User: The target is a glutathione transferase, and the starting design is a 63-residue minibinder.

Target: MITVHHLDNSRSLRIVWLLEALQQPYELVTHHRDPQTLLAPESLKRLHPLGKAPLIVDEGLTVAESGAIIDYLIERYDDGRLAPAPGTPEHRDYRYWLHYAEGSAMPPLVMHLVFSRLGKPPVPALLRPLAGKLGQGVQAKFLDPEIERHLAFWEATLGEHAWFAGSTFTAADIQMSFPVLAVESRRGLAGFPAIGEWLTRIRARADYQRAVEQTGELNLSATR

Starting design: SRRRREAQRELLELLRAKLGPDFGDRLMAAVRAEAEELGITDPAAFYEVIRQVRRLHAEFGSN

The predicted pose of the binder on its target:
Amino acid sequence: MITVHHLDNSRSLRIVWLLEALQQPYELVTHHRDPQTLLAPESLKRLHPLGKAPLIVDEGLTVAESGAIIDYLIERYDDGRLAPAPGTPEHRDYRYWLHYAEGSAMPPLVMHLVFSRLGKPPVPALLRPLAGKLGQGVQAKFLDPEIERHLAFWEATLGEHAWFAGSTFTAADIQMSFPVLAVESRRGLAGFPAIGEWLTRIRARADYQRAVEQTGELNLSATR
Amino acid sequence: SRRRREAQRELLELLRAKLGPDFGDRLMAAVRAEAEELGITDPAAFYEVIRQVRRLHAEFGSN
């Protein structure tokens, strides 16, 4: 039995979606951040030293990191449907996007969120005017242009073929769904029709819809 | 000035550890440039801003 350790409104939606696409039974355990410390809850730390989600347990084996979890589940449970054949150019592109999502796309997105909150609670009230102006400047002059370059790259990729790794849907699209949904939720996708069309195809998938029934869809609009 | 430099070093160490040295270095350069443009000279205020970046990153940056 596979147990998925999930945080609401986080990266672990992708793991639930992958399991639905693989038609593998799983148990969903939902965790919440400590409201006082804002750190991962003690319940996750008991499962893994870094105390982060997503995290799975499969017959006593603990696997952490979304990319590693996806590789593990594909290797063990996929019958050639959600990853290209090893040794092909398609598999190289698939692996690129699997790593790109967390290694390249997410850092500017996370920092944009962080800097966007510097003028808001729980930042101390006396600090907010100064911190807020700093945050706004860093967003406007550095983070927004960084994010626009990533969006242009996604748009060009999806203009060349329907899915991130090529002509067919793969777990690379599952992995990339989190950065795309985060951008849609916080910025919108105006000016990027190929990304918007890709997301429409994602939302039409029955396996995605089943995953959303379990976890809800990612929505970061309240963090704008 | 010593306290400002210590705060900048702590942020840079966080950014490099969590975001990688290339993106982290470029982000820190943008933070320094914006602080200079805004005339942020009080080391204690800058240190507290850095502390808030670290706390917010802990809240939103994992998972």
């Amino acid at each position: 039995m596979i147990t998925v350790h999930h945080l609401d409104n986080s990266r672990s939606l992708r793991i639930v979606w992958l399991l639905e696409a693989l038609q593998q039974p799983y148990e969903l355990v939902t965790h919440h951040r400590d409201p006082q410390t804002l750190l991962a809850p003690e319940s996750l730390k008991r499962l893994h030293p870094l105390g982060k989600a997503p995290l799975i347990v499969d017959e006593g084996l603990t696997v952490a990191e979304s990319g590693a979890i996806i590789d593990y589940l594909i290797e063990r449970y996929d019958d050639g449907r959600l990853a290209p054949a090893p040794g092909t150019p398609e598999h190289r592109d698939y692996r690129y996007w699997l790593h790109y999502a967390e290694g390249s796309a997410m850092p500017p997105l996370v920092m944009h969120l962080v800097f966007s909150r510097l003028g808001k609670p729980p930042v101390p009230a006396l600090l907010r005017p100064l911190a807020g102006k700093l945050g706004q400047g860093v967003q406007a002059k550095f983070l927004d242009p960084e994010i626009e370059r990533h969006l242009a790259f996604w748009e060009a990729t999806l203009g060349e073929h329907a899915w991130f790794a090529g002509s067919t849907f793969t777990a690379a699209d599952i992995q990339m769904s989190f950065p795309v949904l985060a951008v849609e939720s916080r910025r919108g996708l105006a000016g990027f029709p190929a990304i918007g069309e890709w997301l429409t195809r994602i939302r039409a998938r029955a396996d995605y819809q089943r995953a959303v029934e379990q976890t809800g869809e990612l929505n970061l609009s309240a963090t704008r | 000035s010593r306290r400002r430099r210590e705060a900048q070093r702590e942020l840079l160490e966080l950014l490099r550890a969590k975001l990688g040295p290339d993106f982290g270095d470029r982000l820190m350069a943008a933070v320094r440039a914006e602080a200079e443009e805004l005339g942020i000279t009080d080391p204690a205020a800058f240190y507290e801003v850095i502390r808030q970046v670290r706390r917010l990153h802990a809240e939103f940056g994992s998972n």

How does the binder sit?

Expert: The structures and binding effects here are all computed, and none of these binders has been made or tested. The binder's second helix lays Phe23, Leu27 and Val31 across a hydrophobic surface that includes target Pro107, Met111, Phe115 and Phe142. Binder Arg26 forms a salt bridge with target Glu146, as do binder Glu34 and Glu37 with target Lys141. The third helix runs from target Leu127 toward Leu113.

User: Binder Glu59, in the third helix, has no stable target contact. Is complex formation favoured or disfavoured by Glu59Gln?

Expert: Neither; formation is predicted to be unaffected. Gln59 hydrogen-bonds to the backbone of target Thr37, which may merely replace a bond to water. The starting design remains the current lead.

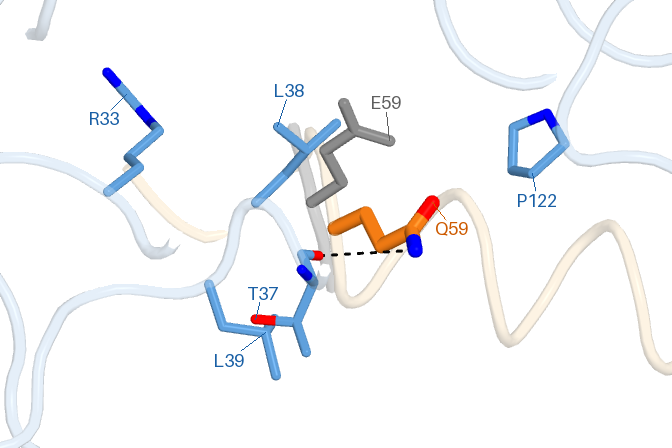
Glu59Gln, with the old side chain gray, the new one orange, and target residues including Arg33 and Thr37 blue. In every panel, a dashed line is a polar contact in that particular model; the description keeps to bonds found in a majority of the models.

User: Gly61, in the binder's tail, grazes target Arg11 and Val110. Does Gly61Leu make it bind better?

Expert: No, predicted binding stays about the same. Leu61 only brushes target Arg11 and Lys52, probably burying little surface. Binder Asn63 trades a hydrogen bond to the backbone of target Ala53 for one to Arg33.

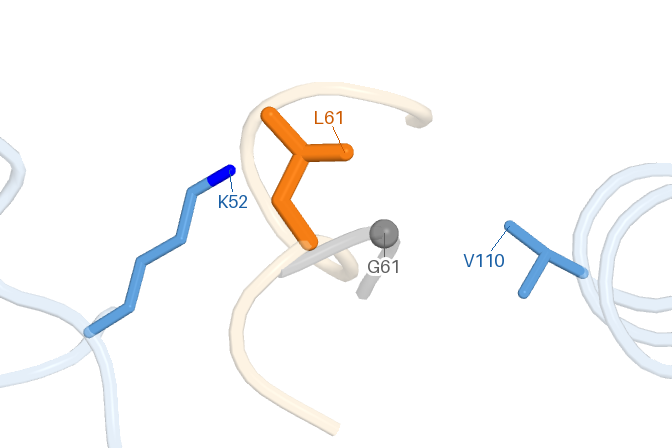
Gly61Leu beside target Lys52 and Val110.

User: Binder Ala35, in the second helix, lightly touches target Leu134. Comment on whether Ala35Tyr favours or disfavours binding.

Expert: It does neither in the predictions. Binder Val53 gains contact with target Val114, but the tyrosine still only skims Leu134, so its bulk seems to go unused.

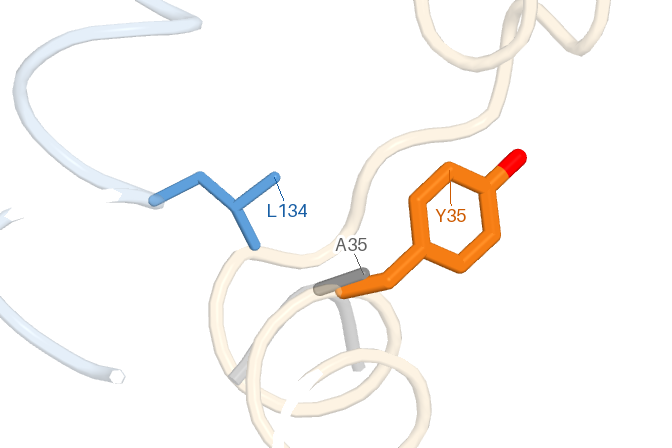
Ala35Tyr beside target Leu134.

User: Back at binder Glu59, which lacks a steady partner, does Glu59Trp improve binding, or is it a liability?

Expert: Neither; it's predicted to be neutral. Trp59 lies against target Thr37, Leu39 and Pro122, and binder Phe60 meets target Arg117. The contacts don't explain why this extra packing brings no gain.

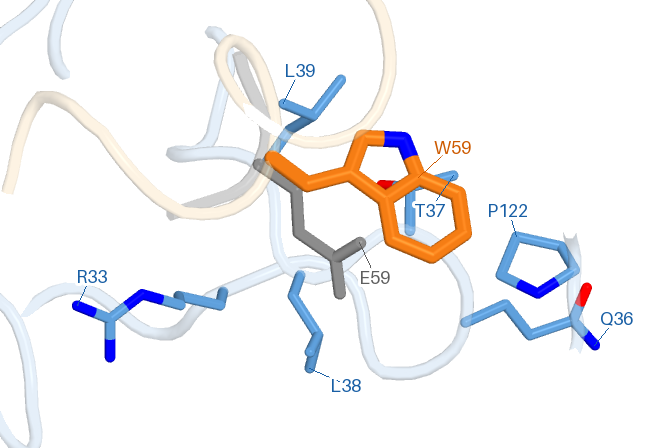
Glu59Trp with target Thr37, Leu39, Pro122 and their neighbours.

User: Binder Ala45, in the third helix, just reaches target Leu127 and Leu130. Is complex formation favoured or disfavoured by Ala45Ile?

Expert: Favoured, according to the predictions, and this variant becomes the current lead. Ile45 still touches those leucines only lightly, while binder Leu19 gains contact with target Arg149, and binder Val53 with target Val114. A larger hydrophobic side chain plausibly suits this leucine-rich patch, though its own contacts don't establish the cause.

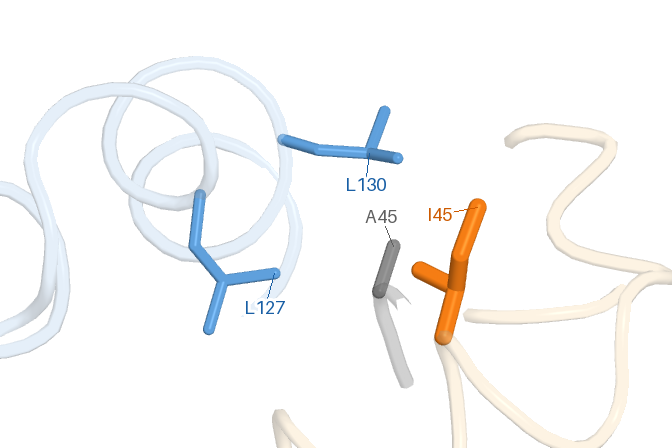
Ala45Ile beside target Leu127 and Leu130.

User: Binder Leu15, in the first helix, rests against target Phe153. Does Leu15Val make it bind better?

Expert: No, computed binding stays about level with the current lead. The shorter valine has no lasting target contact, and binder Leu12 leaves target Ala156, suggesting that this packing contributes little.

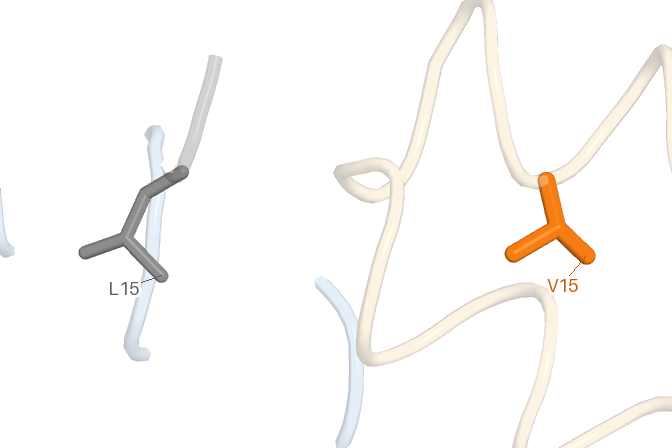
Leu15Val, with the old binder overlaid on the new pose.

User: Binder Arg16, next along, forms a salt bridge with target Asp93 and lies against Tyr96 and Phe153. Comment on whether Arg16Lys favours or disfavours binding.

Expert: It is expected to do neither. Lysine keeps the aromatic contacts but loses the salt bridge, which therefore looks dispensable.

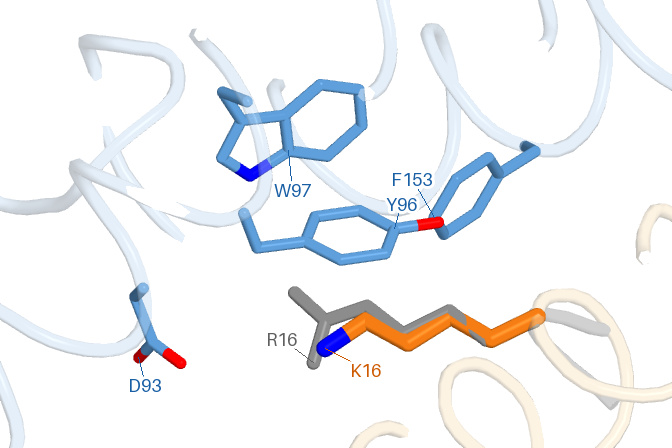
Arg16Lys with target Asp93, Tyr96, Trp97 and Phe153.

User: Binder Arg5, early in the first helix, grazes target Glu160. Does Arg5His improve binding, or is it a liability?

Expert: Neither; it's modelled as neutral. His5 finds no steady partner, and binder Leu19 loses contact with target Arg149. The arginine's glancing contact is probably too marginal to matter.

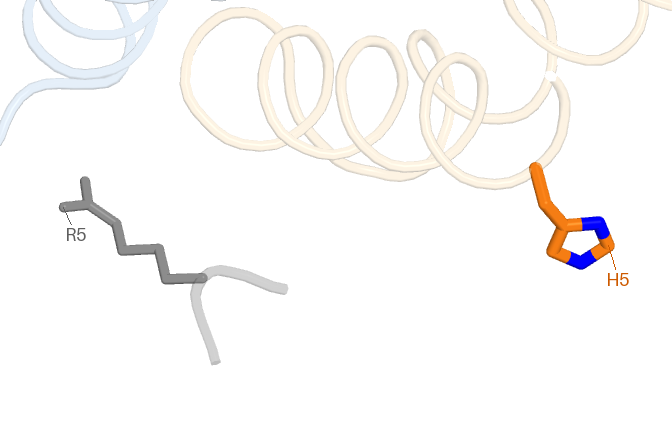
Arg5His, with the old binder overlaid on the new pose.

User: Binder Gln8, in the same helix, brushes target Ala156 and Glu160. Is complex formation favoured or disfavoured by Gln8Ser?

Expert: Neither; predicted formation is essentially unchanged. Ser8 makes no stable contact, binder Leu12 leaves target Phe153 and Ala156, and binder Arg16 loses its bridge to target Asp93. This stretch of the first helix appears to carry little of the interface.

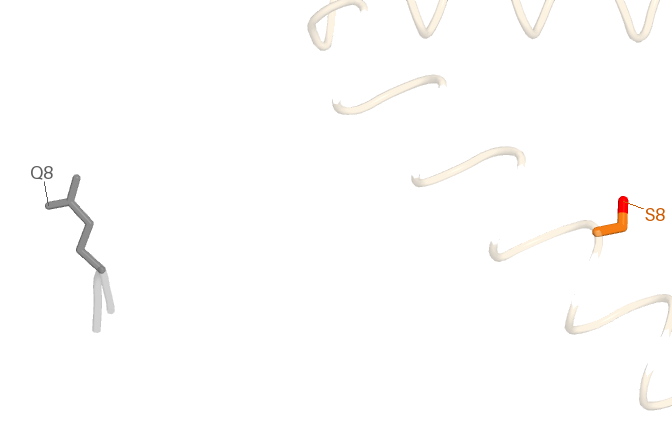
Gln8Ser, with the old binder overlaid on the new pose.

User: Binder Arg55, in the third helix, leans on target Pro122. Does Arg55Ile make it bind better?

Expert: No, modelled binding stays about the same. Ile55 has no consistent target contact, so touching that loop proline seems optional.

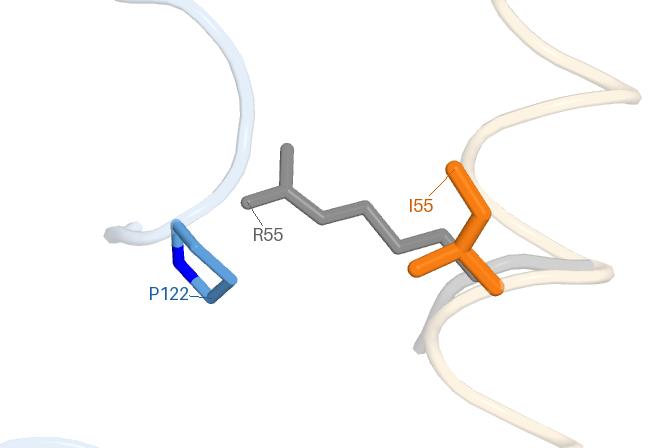
Arg55Ile near target Pro122.

User: Binder Asp25, in the second helix, has no regular target partner. Comment on whether Asp25Glu favours or disfavours binding.

Expert: It does neither, by prediction. Glu25 keeps the charge and also lacks a partner, which likely explains the result. Elsewhere, binder Leu15 gains target Ala152, while binder Arg16 and Leu19 lose target Asp93 and Arg149, respectively.

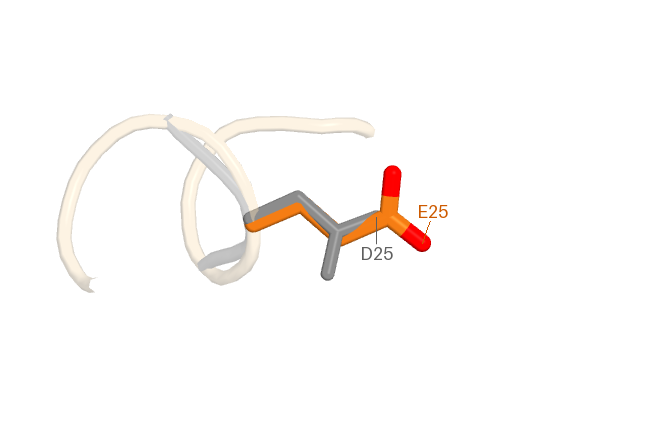
Asp25Glu, with no target residue near enough to show.

User: Binder Arg26 lies against target Phe142 and bridges to Glu146, close to the like charge of Arg149. Does Arg26Trp improve binding, or is it a liability?

Expert: It's a large liability, with predicted binding far worse, so the current lead keeps arginine. Trp26 contacts target Phe142, Leu143 and Glu146 but cannot form the salt bridge. Setting a bulky neutral ring against that carboxylate is the likely cost, despite new packing of binder Leu19 and Leu56 on target Met111 and Leu118. Binder Leu12 and Arg16 also lose contacts, but Gln8Ser sheds the same ones without penalty.

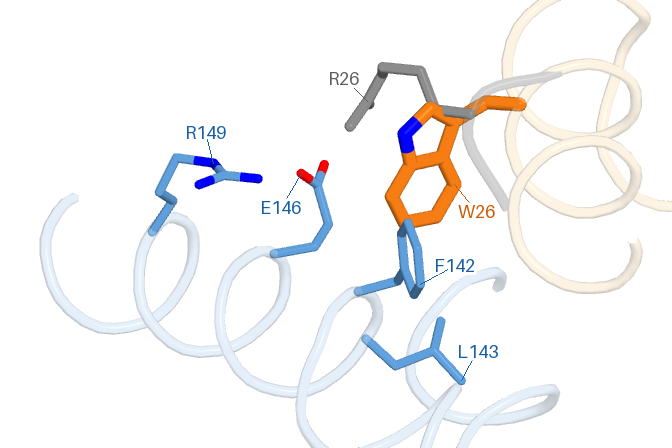
Arg26Trp with target Phe142, Leu143, Glu146 and Arg149.

User: Neighbouring binder Leu27 sits among target Met111, Phe115, Phe142 and Leu143. Is complex formation favoured or disfavoured by Leu27Phe?

Expert: Neither; formation is computed to be about the same. Phe27 keeps those partners and adds target Val138. Binder Asn63 gains target Lys52, while binder Leu19 and Val49 lose target Arg149 and Leu134. The pocket apparently accepts either hydrophobic side chain.

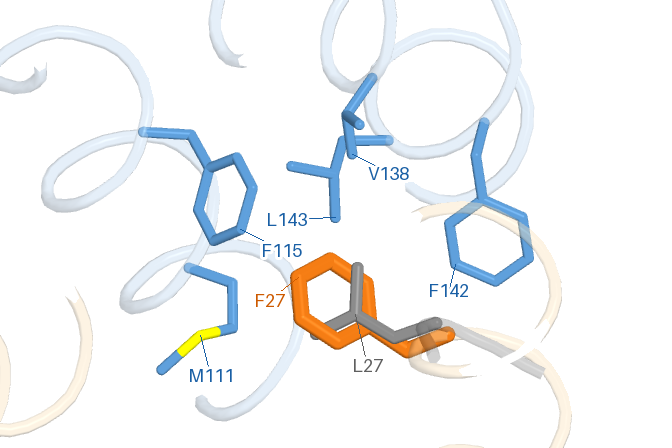
Leu27Phe among target Met111, Phe115, Val138, Phe142 and Leu143.

User: In the current lead, binder Glu48 on the third helix skims target Leu127. Does Glu48Met make it bind better?

Expert: Yes, predicted binding goes up, and Ala45Ile/Glu48Met becomes the current lead. Met48 settles against target Val123, Pro124 and Leu127, a nonpolar patch that probably suits a flexible hydrophobic chain better than a carboxylate. The pose also shifts, bringing binder Leu19, Ile40 and Ala44 onto target Met111, Leu134 and Leu127, respectively, while binder Leu12 and Arg16 lose contacts. Some of the gain may come from that reseating.

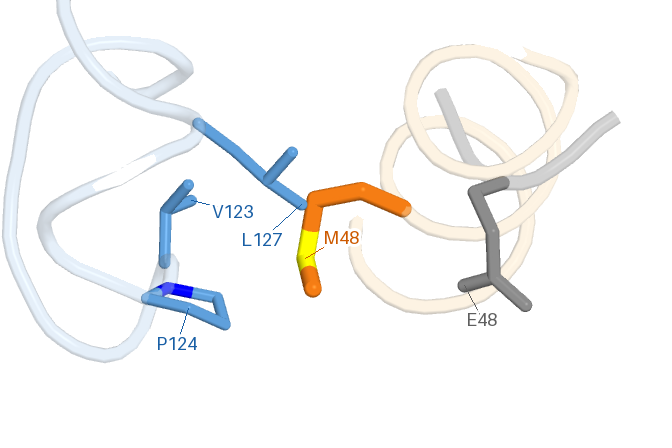
Glu48Met with target Val123, Pro124 and Leu127.

User: Binder Phe23, in the second helix, contacts target Pro107, Pro108, Phe142 and Glu146. Comment on whether Phe23Leu favours or disfavours binding.

Expert: It is predicted to do neither. Leu23 retains only target Pro107 and Phe142, which may be enough hydrophobic cover here.

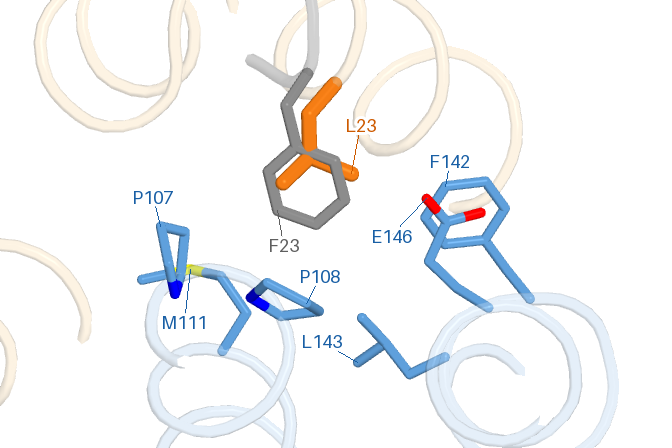
Phe23Leu with target residues including Pro107, Pro108, Phe142 and Glu146.

User: Binder Glu37, late in the second helix, forms a salt bridge with target Lys141. Does Glu37Met improve binding, or is it a liability?

Expert: Neither; the computed effect is neutral. Met37 only grazes the lysine. Binder Glu34 also pairs with that residue in the current lead, which may make this bridge redundant.

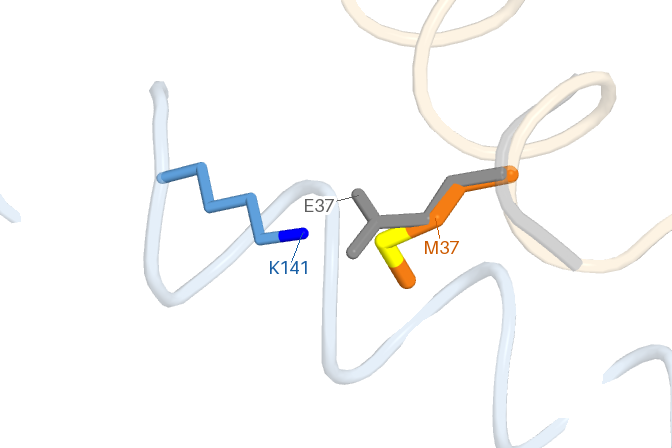
Glu37Met beside target Lys141.

User: Which design comes out best overall?

Expert: The Ala45Ile/Glu48Met variant, with no other edit carried forward. It is predicted to bind far better than the start, and its interface is modelled with confidence.

Final design: SRRRREAQRELLELLRAKLGPDFGDRLMAAVRAEAEELGITDPAIFYMVIRQVRRLHAEFGSN

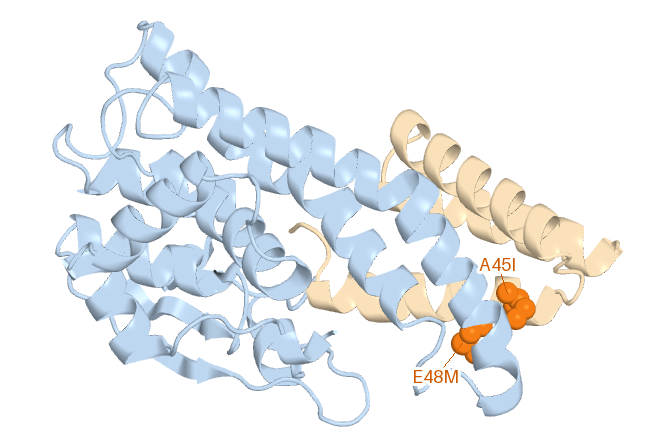
The final complex, with the target pale blue, the binder pale orange, and the Ala45Ile/Glu48Met side chains as orange spheres.

User: What does this target want from a binder?

Expert: The predictions favour hydrophobic side chains facing the target patch around Val123, Pro124 and Leu127. That means methionine at binder position 48 and isoleucine at 45, which in the final complex rests on target Leu127 and Ala131.

They also favour keeping the second helix's hydrophobic face over target Pro107, Met111, Phe115 and Phe142, where leucine or phenylalanine serves at binder positions 23 and 27. Binder Val31, Val49, Leu56 and Phe60 extend the nonpolar interface, and binder Glu34 pairs with target Lys141, though no variant tests these positions.

At binder position 26, the predictions strongly favour arginine opposite target Glu146, and tryptophan is the replacement to avoid. The salt bridges from binder Arg16 and Glu37 look expendable by comparison. Little is expected from the first-helix edits tried or from extra bulk at binder positions 35, 59 and 61, even where it adds contacts.